Fitting an antibody to the helical surface of an LprI domain protein

A helical surface that mixes charged and nonpolar side chains poses two problems at once: a binder must cover the greasy patches and also offer partners to the charges it takes out of water. The target here, a lysozyme inhibitor LprI N-terminal domain-containing protein from Erwiniaceae, presents such a surface to an antibody Fv. All structures and binding effects below are computed rather than measured, and may be mistaken.

Target sequence: MDPKIVKKEADTDMTQQSVKANLQQEMLDRCEKELDALKTVSPENYRSRMTAFSELMAAANQYATIRNEMDERTTSTVDALYQYRTSRICAGISWILLKALSENGEGHR

Starting Fv: VH: EVQLVESGGGLVQPGRSLRLSCTASGFTLNNYPISWVRQAPGKGLEWVAEILKLYRHIHTEYAESVKGRFTISRDDSKSIVYLQMNSLRTEDTALYYCTRAGLLDDFETGKGSLYMDVWGKGTTVTVSS VL: DIQMTQSPSSVSASVGDRVTITCRASQSIGSNLNWYQQKPGKAPKLLIYAANLLQSGVPSRFSGSGSGTDFTLTISSLQPEDFASYFCQQDYRTPLTFGGGTKVEME

Computed backbone of the complex, before any changes:
């Protein structure tokens, strides 16, 4: 077995895990920034979306404390549910922000 | 089992400072909004400040009557929320409650609610010459 | 800022009475209204959230209704432990604001 080949495969795997983790962090960071922008751009939607995002984070953090005590089949399902909820909430925030900015632009003429 | 315990109240002269503490037990602060709400003797309830960590950043908001004088902060490792009260005035005299918000999210209606479901017993601040 | 106008400021009632308390917001707040009970010397206790949802452990004689600007808390049959002050609060936007309160007293 060639040590260079084994080292390269391990580095590639670690790099893919690092990229995936960074993309998740960037998505959540962007979601938080877009949510903050709603304070001024669409204040009527801000607190309801802030509440949704806050609830998701609280639930995810609570799940994280017990996840290691659960079997893999259950954790795979719950992980997927949280990933779906996160994507849906953040997409909703982005959509509300885009809609509000588009409507403000039209009102401007 | 879920508890908030306030401390740090007392008698102080106008213009002085005081720091209140709110110690949480039975839950982690994490992403729960925490507020200070005060009640002057014989009066109604007045929201003072709110602190929330959404993902990475701390978000704070203040009532206009305290903005620039009060600072809300948190130490997650100790499960404590602080209210630093500077340039105290006689109208700041009140019983100060710490509250935690419960959260409702209804995707279909867009209905969200942030209701104060946990209250401490309060700590008294008296500002008098 | 959103002002919450609560009425009446007090009501005298007897055990078994139906008690109705109203709360009006200075602008539409959707269903972003909560109701709290406060007994003398105690912290407020949540009764109703999101206008009409009953908090866990709160008796079913308490109900909330309304949306937009006009909201109502109803106690269908007053019990001795219900003599207290009641506050509405909007969570639609900051500053969070409370109504002035309604004291329910024994007649």
């Amino acid at each position: 077995m060639d040590p260079k080949i084994v080292k390269k495969e391990a580095d590639t795997d670690m790099t893919q895990q690092s990229v995936k983790a960074n993309l998740q962090q960037e998505m959540l960071d962007r979601c938080e920034k877009e949510l903050d922008a709603l304070k001024t751009v669409s204040p009527e939607n801000y607190r309801s979306r802030m509440t949704a995002f806050s609830e998701l984070m609280a639930a995810a953090n609570q799940y994280a404390t017990i996840r290691n005590e659960m079997d893999e089949r259950t954790t795979s399902t719950v992980d997927a549910l949280y990933q779906y909820r996160t994507s849906r909430i953040c997409a909703g925030i982005s959509w509300i922000l885009l809609k509000a900015l588009s409507e403000n632009g039209e009102g401007h003429r | 089992e879920v508890q908030l315990v306030e401390s740090g109240g007392g008698l102080v002269q106008p213009g002085r400072s005081l720091r209140l503490s709110c110690t949480a037990s039975g839950f982690t602060l994490n992403n729960y909004p925490i507020s200070w709400v005060r009640q002057a003797p014989g009066k109604g309830l007045e929201w003072v400040a709110e602190i929330l960590k959404l993902y990475r950043h701390i978000h704070t908001e203040y009532a206009e009557s305290v903005k620039g004088r009060f600072t809300i902060s948190r130490d997650d490792s100790k499960s404590i929320v602080y209210l630093q009260m500077n340039s105290l005035r006689t109208e700041d005299t009140a019983l100060y409650y710490c509250t935690r918000a419960g959260l409702l999210d209804d995707f279909e209606t867009g209905k969200g609610s942030l209701y104060m479901d946990v209250w401490g017993k309060g700590t008294t601040v008296t500002v008098s010459s | 800022d959103i002002q919450m106008t609560q009425s009446p400021s007090s009501v005298s009632a007897s055990v078994g009475d139906r008690v109705t308390i109203t709360c009006r917001a200075s602008q539409s707040i959707g269903s972003n209204l909560n109701w709290y009970q406060q007994k003398p010397g105690k912290a407020p206790k949540l009764l109703i959230y999101a206008a009409n949802l009953l908090q866990s452990g709160v008796p079913s004689r308490f109900s909330g209704s309304g949306s937009g600007t006009d909201f109502t808390l109803t106690i269908s049959s007053l019990q001795p432990e219900d003599f207290a002050s009641y506050f509405c609060q909007q969570d639609y936007r900051t500053p969070l604001t409370f109504g002035g309160g309604t004291k329910v007293e024994m007649e």

Antibody residues carry HC for the heavy chain or LC for the light chain, and residues without a prefix belong to the target. Numbering is sequential along each chain. Each variant is built on, and compared with, the best design so far, called the reference.

HC H57S changes a CDR-H2 histidine that rests against E32 and hydrogen bonds to it through both backbone and side chain. Predicted binding is improved, and the variant becomes the reference. Serine makes the same contacts with a smaller side chain, so the contacts alone do not explain the gain.

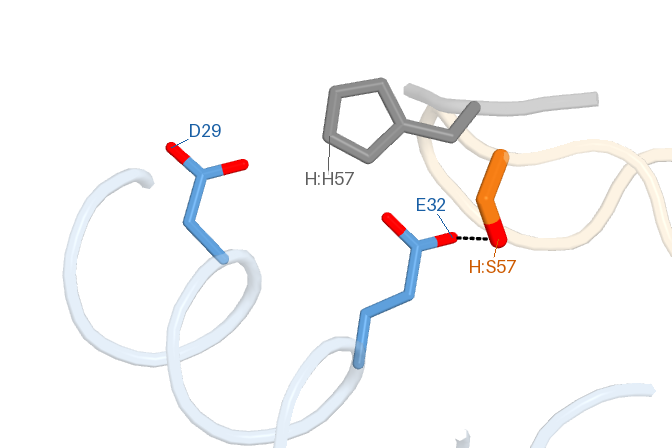
HC H57S beside D29 and E32, with the old side chain gray, the new one orange and target residues blue. Throughout, dashed lines are the polar contacts of just the one model drawn; the description keeps to bonds found in a majority of the models.

In CDR-H3, HC F107P replaces a phenylalanine lying against R85. This swap improves predicted binding and is carried forward. Proline sits against R88, while in CDR-H2, HC L54 picks up E32 and HC H59 gains a hydrogen bond to D36. Proline restricts backbone rotation, which may hold the loop in a suitable shape.

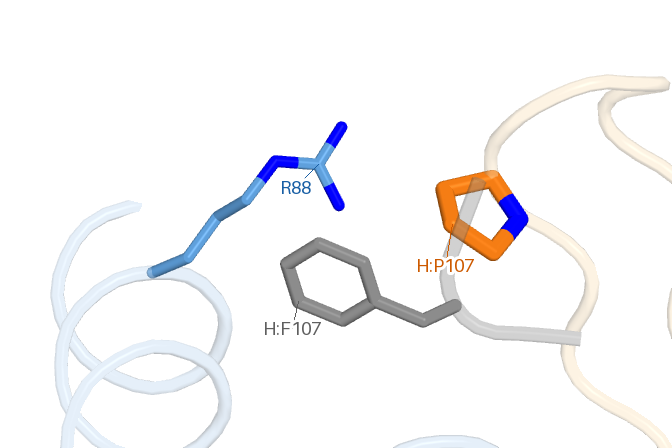
HC F107P near R88, with the old binder laid onto the new pose.

HC Y55N/S57R alters two residues that hydrogen bond to E32, the tyrosine also covering L28, D29 and F53. Predicted binding is reduced. Asparagine keeps F53 and bonds to Q25, and arginine forms a salt bridge with D36. These polar gains may not repay the loss of the ring's broad packing, although either swap could be responsible.

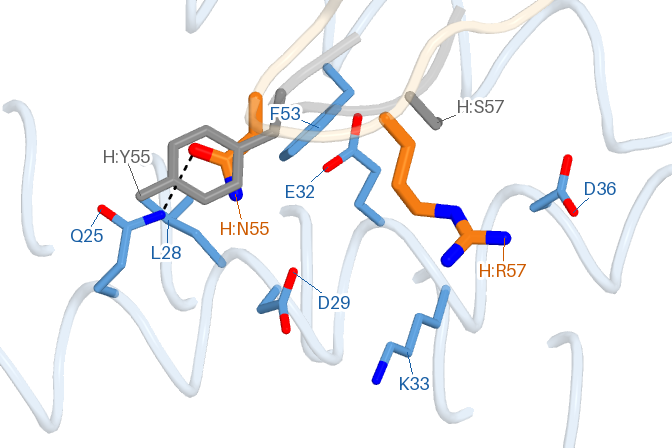
HC Y55N/S57R among Q25, L28, D29, E32, D36 and F53.

HC R56K exchanges one positive side chain for another where arginine lies along D29 and pairs with its charge. Predicted binding is essentially unchanged, and the reference keeps arginine. Lysine preserves the salt bridge and the backbone hydrogen bond to E32, which probably explains why it serves about as well.

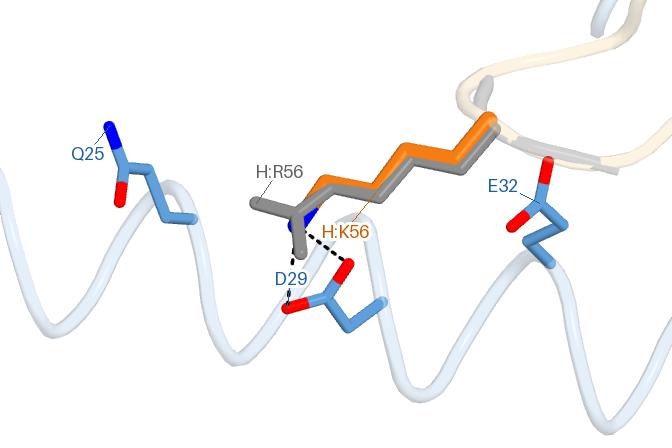
HC R56K with Q25, D29 and E32.

HC N31F/L103Y introduces two aromatic rings. The CDR-H1 asparagine touches M57 and A58 and hydrogen bonds to N61, while the CDR-H3 leucine meets S54 and E55. The pair reduces predicted binding. Phenylalanine contacts A58 and N61 without the hydrogen bond, and tyrosine adds one to S54. HC L54 loses E32 and L35, suggesting that the added bulk disturbs the fit elsewhere.

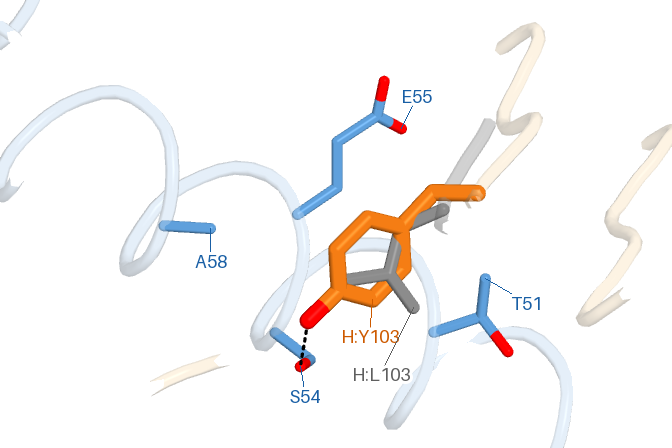
HC L103Y beside T51, S54, E55 and A58.

HC E50W/L103H replaces the glutamate that pairs with R47, along with the same leucine over S54 and E55. Predicted binding is greatly reduced, and the complex cannot be placed reliably enough to read new contacts. Trading a salt bridge for a bulky indole is a plausible cause, but the histidine may contribute.

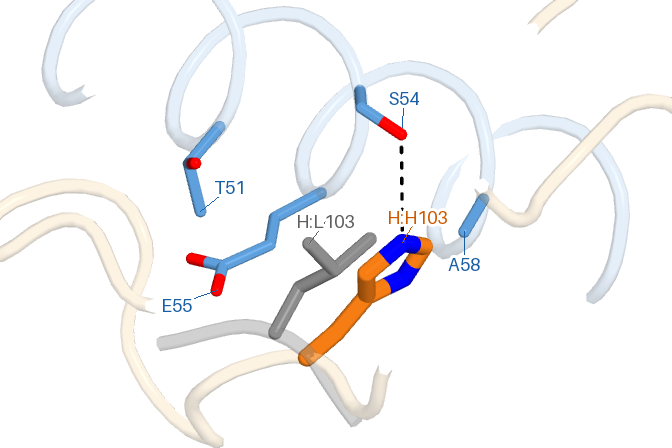
HC L103H with T51, S54, E55 and A58.

In HC N31S/P107K, the residues replaced are the asparagine bonded to N61 and the proline against R88. The result is a large reduction in predicted binding. Serine touches only A58, and lysine brings a positive charge close to R88. Repulsion, a looser loop and lost CDR-H1 contacts could each play a part.

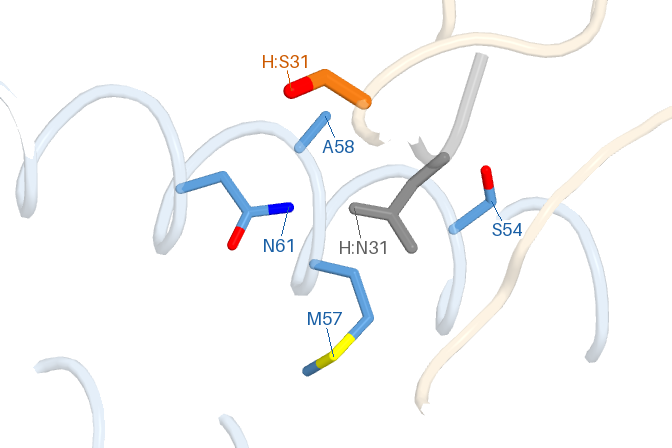
HC N31S near S54, M57, A58 and N61.

HC S57R/H59K puts two positive residues into CDR-H2, where serine hydrogen bonds to E32 and histidine to D36 and Y46. Predicted binding is sharply reduced. Arginine gains salt bridges with D29 and E32 but lies near K33. Lysine loses the histidine's bonds and approaches K39. The target's acids have basic neighbors here, so extra positive charge may cost more than it earns.

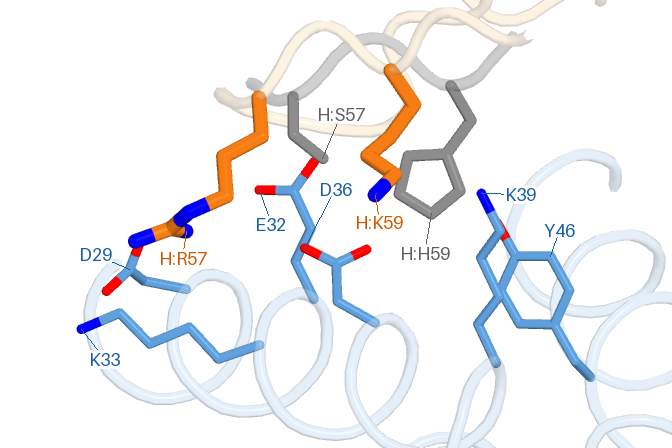
HC S57R/H59K among D29, E32, K33, D36, K39 and Y46.

HC L54R/Y55L changes the leucine nestled against E32, L35 and F53, plus the adjacent tyrosine spanning L28, D29, E32 and F53. Together they strongly reduce predicted binding. Arginine pairs with E32 and D36, and the new leucine lies against L28, but neither reaches F53. HC S57 also loses its bonds to E32. The new salt bridges seem a poor substitute for the original fit.

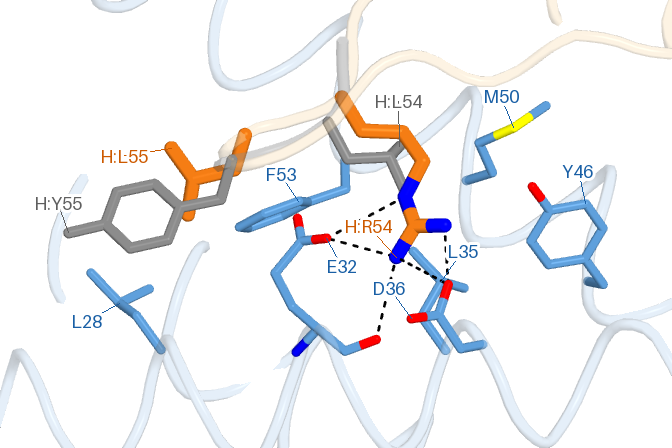
HC L54R/Y55L with L28, E32, L35, D36 and F53.

HC L54F alone makes that leucine's contact with E32, L35 and F53 an aromatic one. Predicted binding is greatly reduced, and no dependable pose emerges. Since phenylalanine is also hydrophobic, this position probably depends on size and shape as well as greasiness.

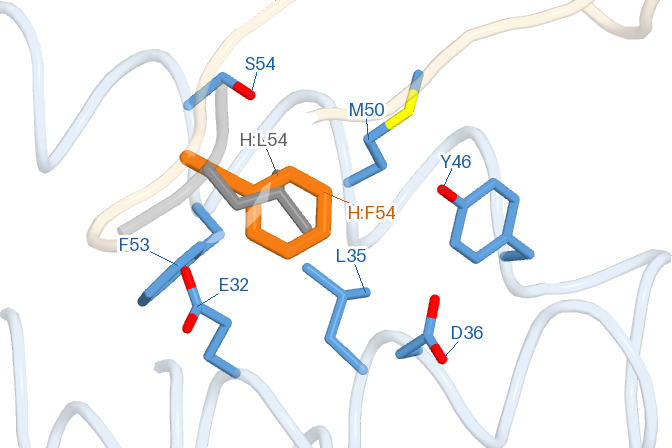
HC L54F amid E32, L35, Y46, M50 and F53.

HC L54K/D105E replaces the same leucine and lengthens a CDR-H3 aspartate that pairs with R49 and touches A52. Here predicted binding is reduced. Lysine reaches D36 and M50 in place of the leucine's partners, while glutamate keeps the R49 salt bridge but loses A52. Lost leucine packing would fit the other results at HC position 54, though the two swaps are not separated.

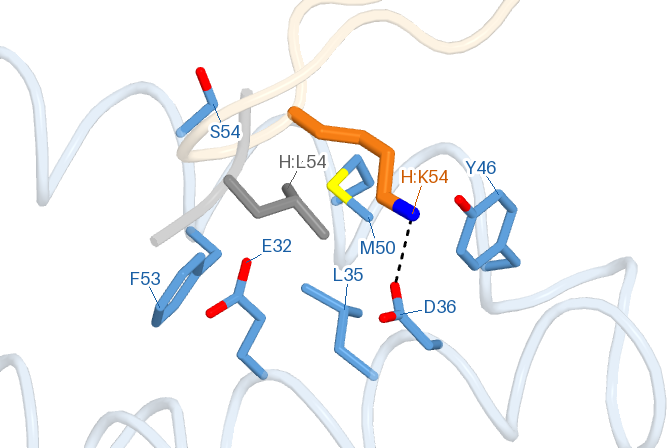
HC L54K near E32, L35, D36, M50 and F53.

HC N31G/S57H removes the side chain touching M57, A58 and N61, and restores histidine where serine bonds to E32. Predicted binding is improved, so both swaps enter the reference. Glycine's backbone hydrogen bonds to S54, and histidine rests on E32 and bonds to D36. HC N30 now meets A58, and HC P33 and HC L52 meet T51. Glycine may let CDR-H1 settle closer. Serine was favored over histidine earlier, so the histidine's own contribution is uncertain.

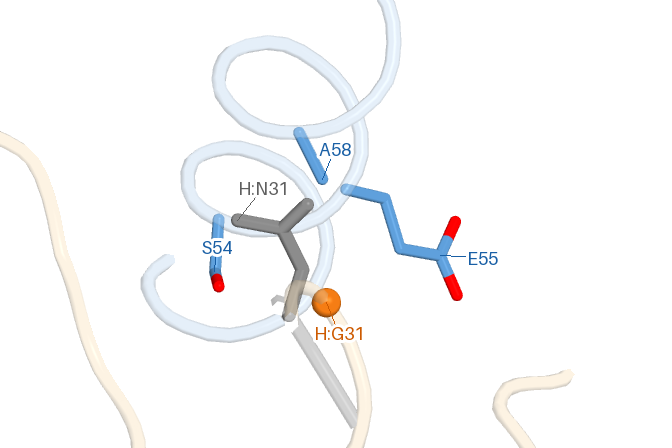
HC N31G beside S54, E55 and A58, with the old binder laid onto the new pose.

HC P33S/Y55A replaces the proline on T51 and trims the tyrosine, which now covers L28, D29, F53 and M57. Predicted binding is much reduced, with no trustworthy pose to inspect. Alanine cannot span the ring's footprint, a likely cost, and losing proline may also loosen CDR-H1.

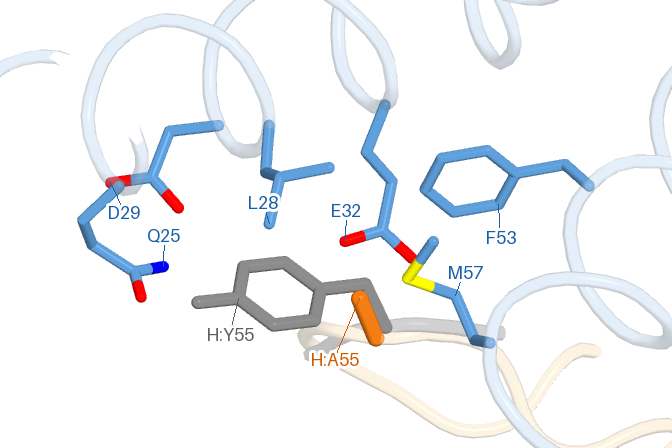
HC Y55A with L28, D29, E32, F53 and M57.

HC L103W enlarges a leucine that in this reference touches S48, T51, A52 and E55. This single swap greatly reduces predicted binding. Tryptophan lies against E55 and A58, the pose shifts, and the contacts of HC N30 with A58 and of HC P33 and HC L52 with T51 disappear. The indole appears too large for the leucine's place.

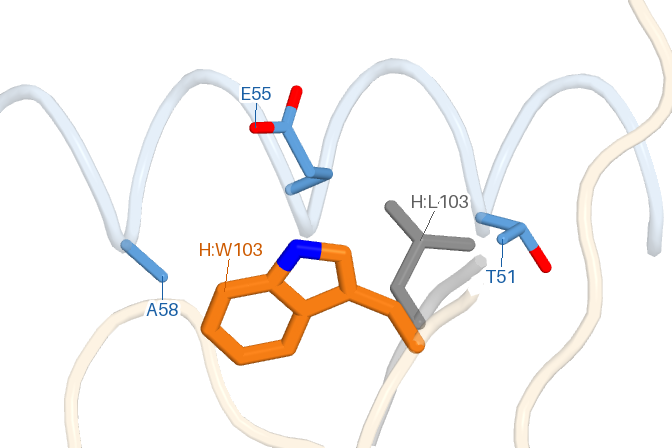
HC L103W near T51, E55 and A58, with the old binder laid onto the new pose.

HC R56N puts a short, neutral amide in place of the arginine paired with D29. Predicted binding is strongly reduced. Asparagine hydrogen bonds to D29 and keeps the backbone bond to E32, but the salt bridge is gone, as is some packing on T51. Because lysine was tolerated, the likely requirement is a positive charge with enough reach.

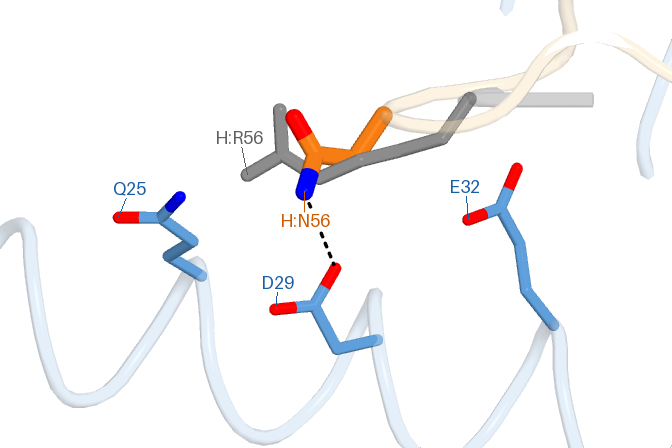
HC R56N beside Q25, D29 and E32.

HC G31I/E50Q adds a branched side chain to the glycine bonded to S54 and neutralizes the partner of R47. A large reduction in predicted binding follows, and the pose is too uncertain to assign contacts. Isoleucine may crowd the helix, and glutamine cannot form a salt bridge, but their shares are unknown.

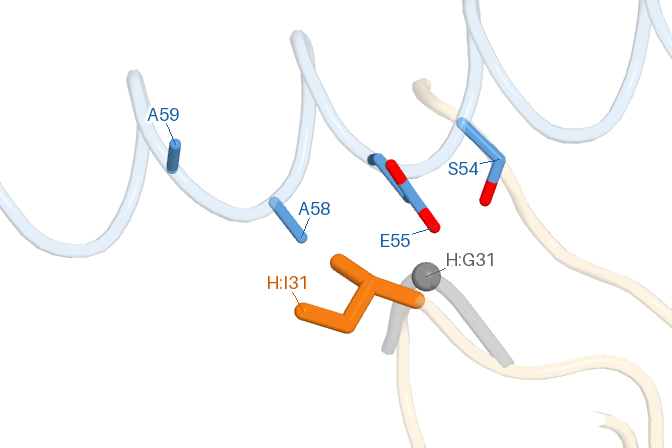
HC G31I near S54, E55, A58 and A59, with the variant laid onto the earlier design's pose.

HC G110L/LC D91E changes a CDR-H3 glycine with no consistent target contact and a CDR-L3 aspartate that holds R47 through a backbone hydrogen bond. Predicted binding is improved, and both swaps are kept. Leucine reaches R49, G92, W95 and I96, while the longer glutamate keeps the backbone bond and adds a salt bridge to R47. HC H57 loses its bond to D36. New nonpolar burial and the added charge pair could both help, and neither is tested alone.

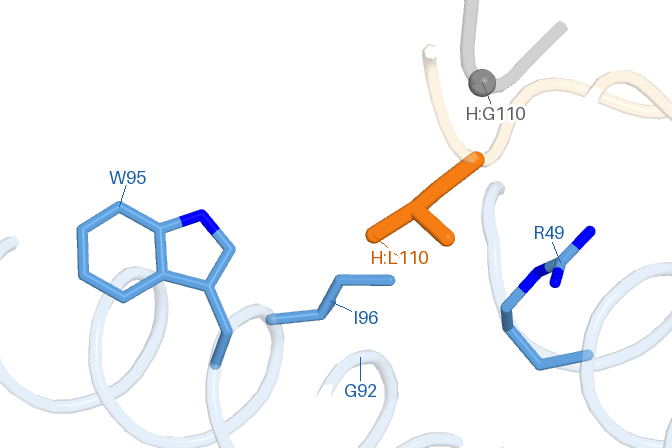
HC G110L with R49, G92, W95 and I96.

This variant is the best of the series, with predicted binding greatly improved over the start and a confidently modelled interface. It carries HC N31G/F107P/G110L and LC D91E, with HC H57 back as it began.

Final Fv: VH: EVQLVESGGGLVQPGRSLRLSCTASGFTLNGYPISWVRQAPGKGLEWVAEILKLYRHIHTEYAESVKGRFTISRDDSKSIVYLQMNSLRTEDTALYYCTRAGLLDDPETLKGSLYMDVWGKGTTVTVSS VL: DIQMTQSPSSVSASVGDRVTITCRASQSIGSNLNWYQQKPGKAPKLLIYAANLLQSGVPSRFSGSGSGTDFTLTISSLQPEDFASYFCQQEYRTPLTFGGGTKVEME

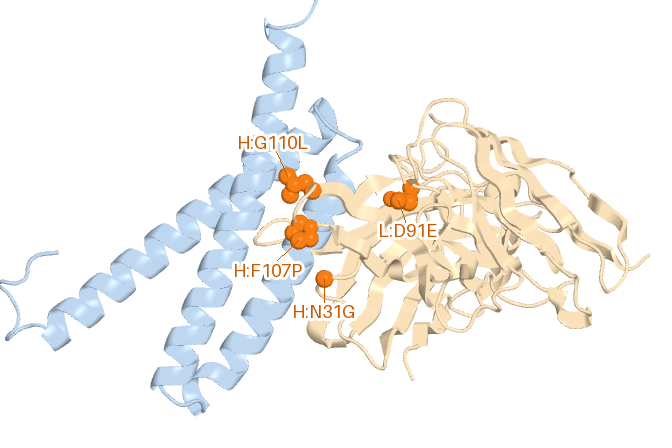
The final complex, with the target pale blue, the binder pale orange and side chains that differ from the start as orange spheres.

For this target, the predictions favor closely fitted packing flanked by matched charges. In CDR-H2, that means leucine at HC 54 against M50 and F53, tyrosine at HC 55 across L28, F53 and M57, and backbone hydrogen bonds to E32. A long positive side chain at HC 56 suits D29, acids at HC 50 and LC 91 suit R47, and an acid at HC 105 meets R49. In CDR-H3, leucine is favored at HC 103 and proline at HC 107. Glycine at HC 31 and leucine at HC 110, reaching W95 and I96, are also favored, though like the glutamate at LC 91 they are supported only by paired swaps.

The predictions argue against large rings at HC 54 or HC 103 and a short neutral residue at HC 56. With less certainty, since the swaps came in pairs, they also disfavor bulk at HC 31, removing the acid at HC 50 or the ring at HC 55, and placing arginine or lysine at HC positions 54, 57, 59 or 107.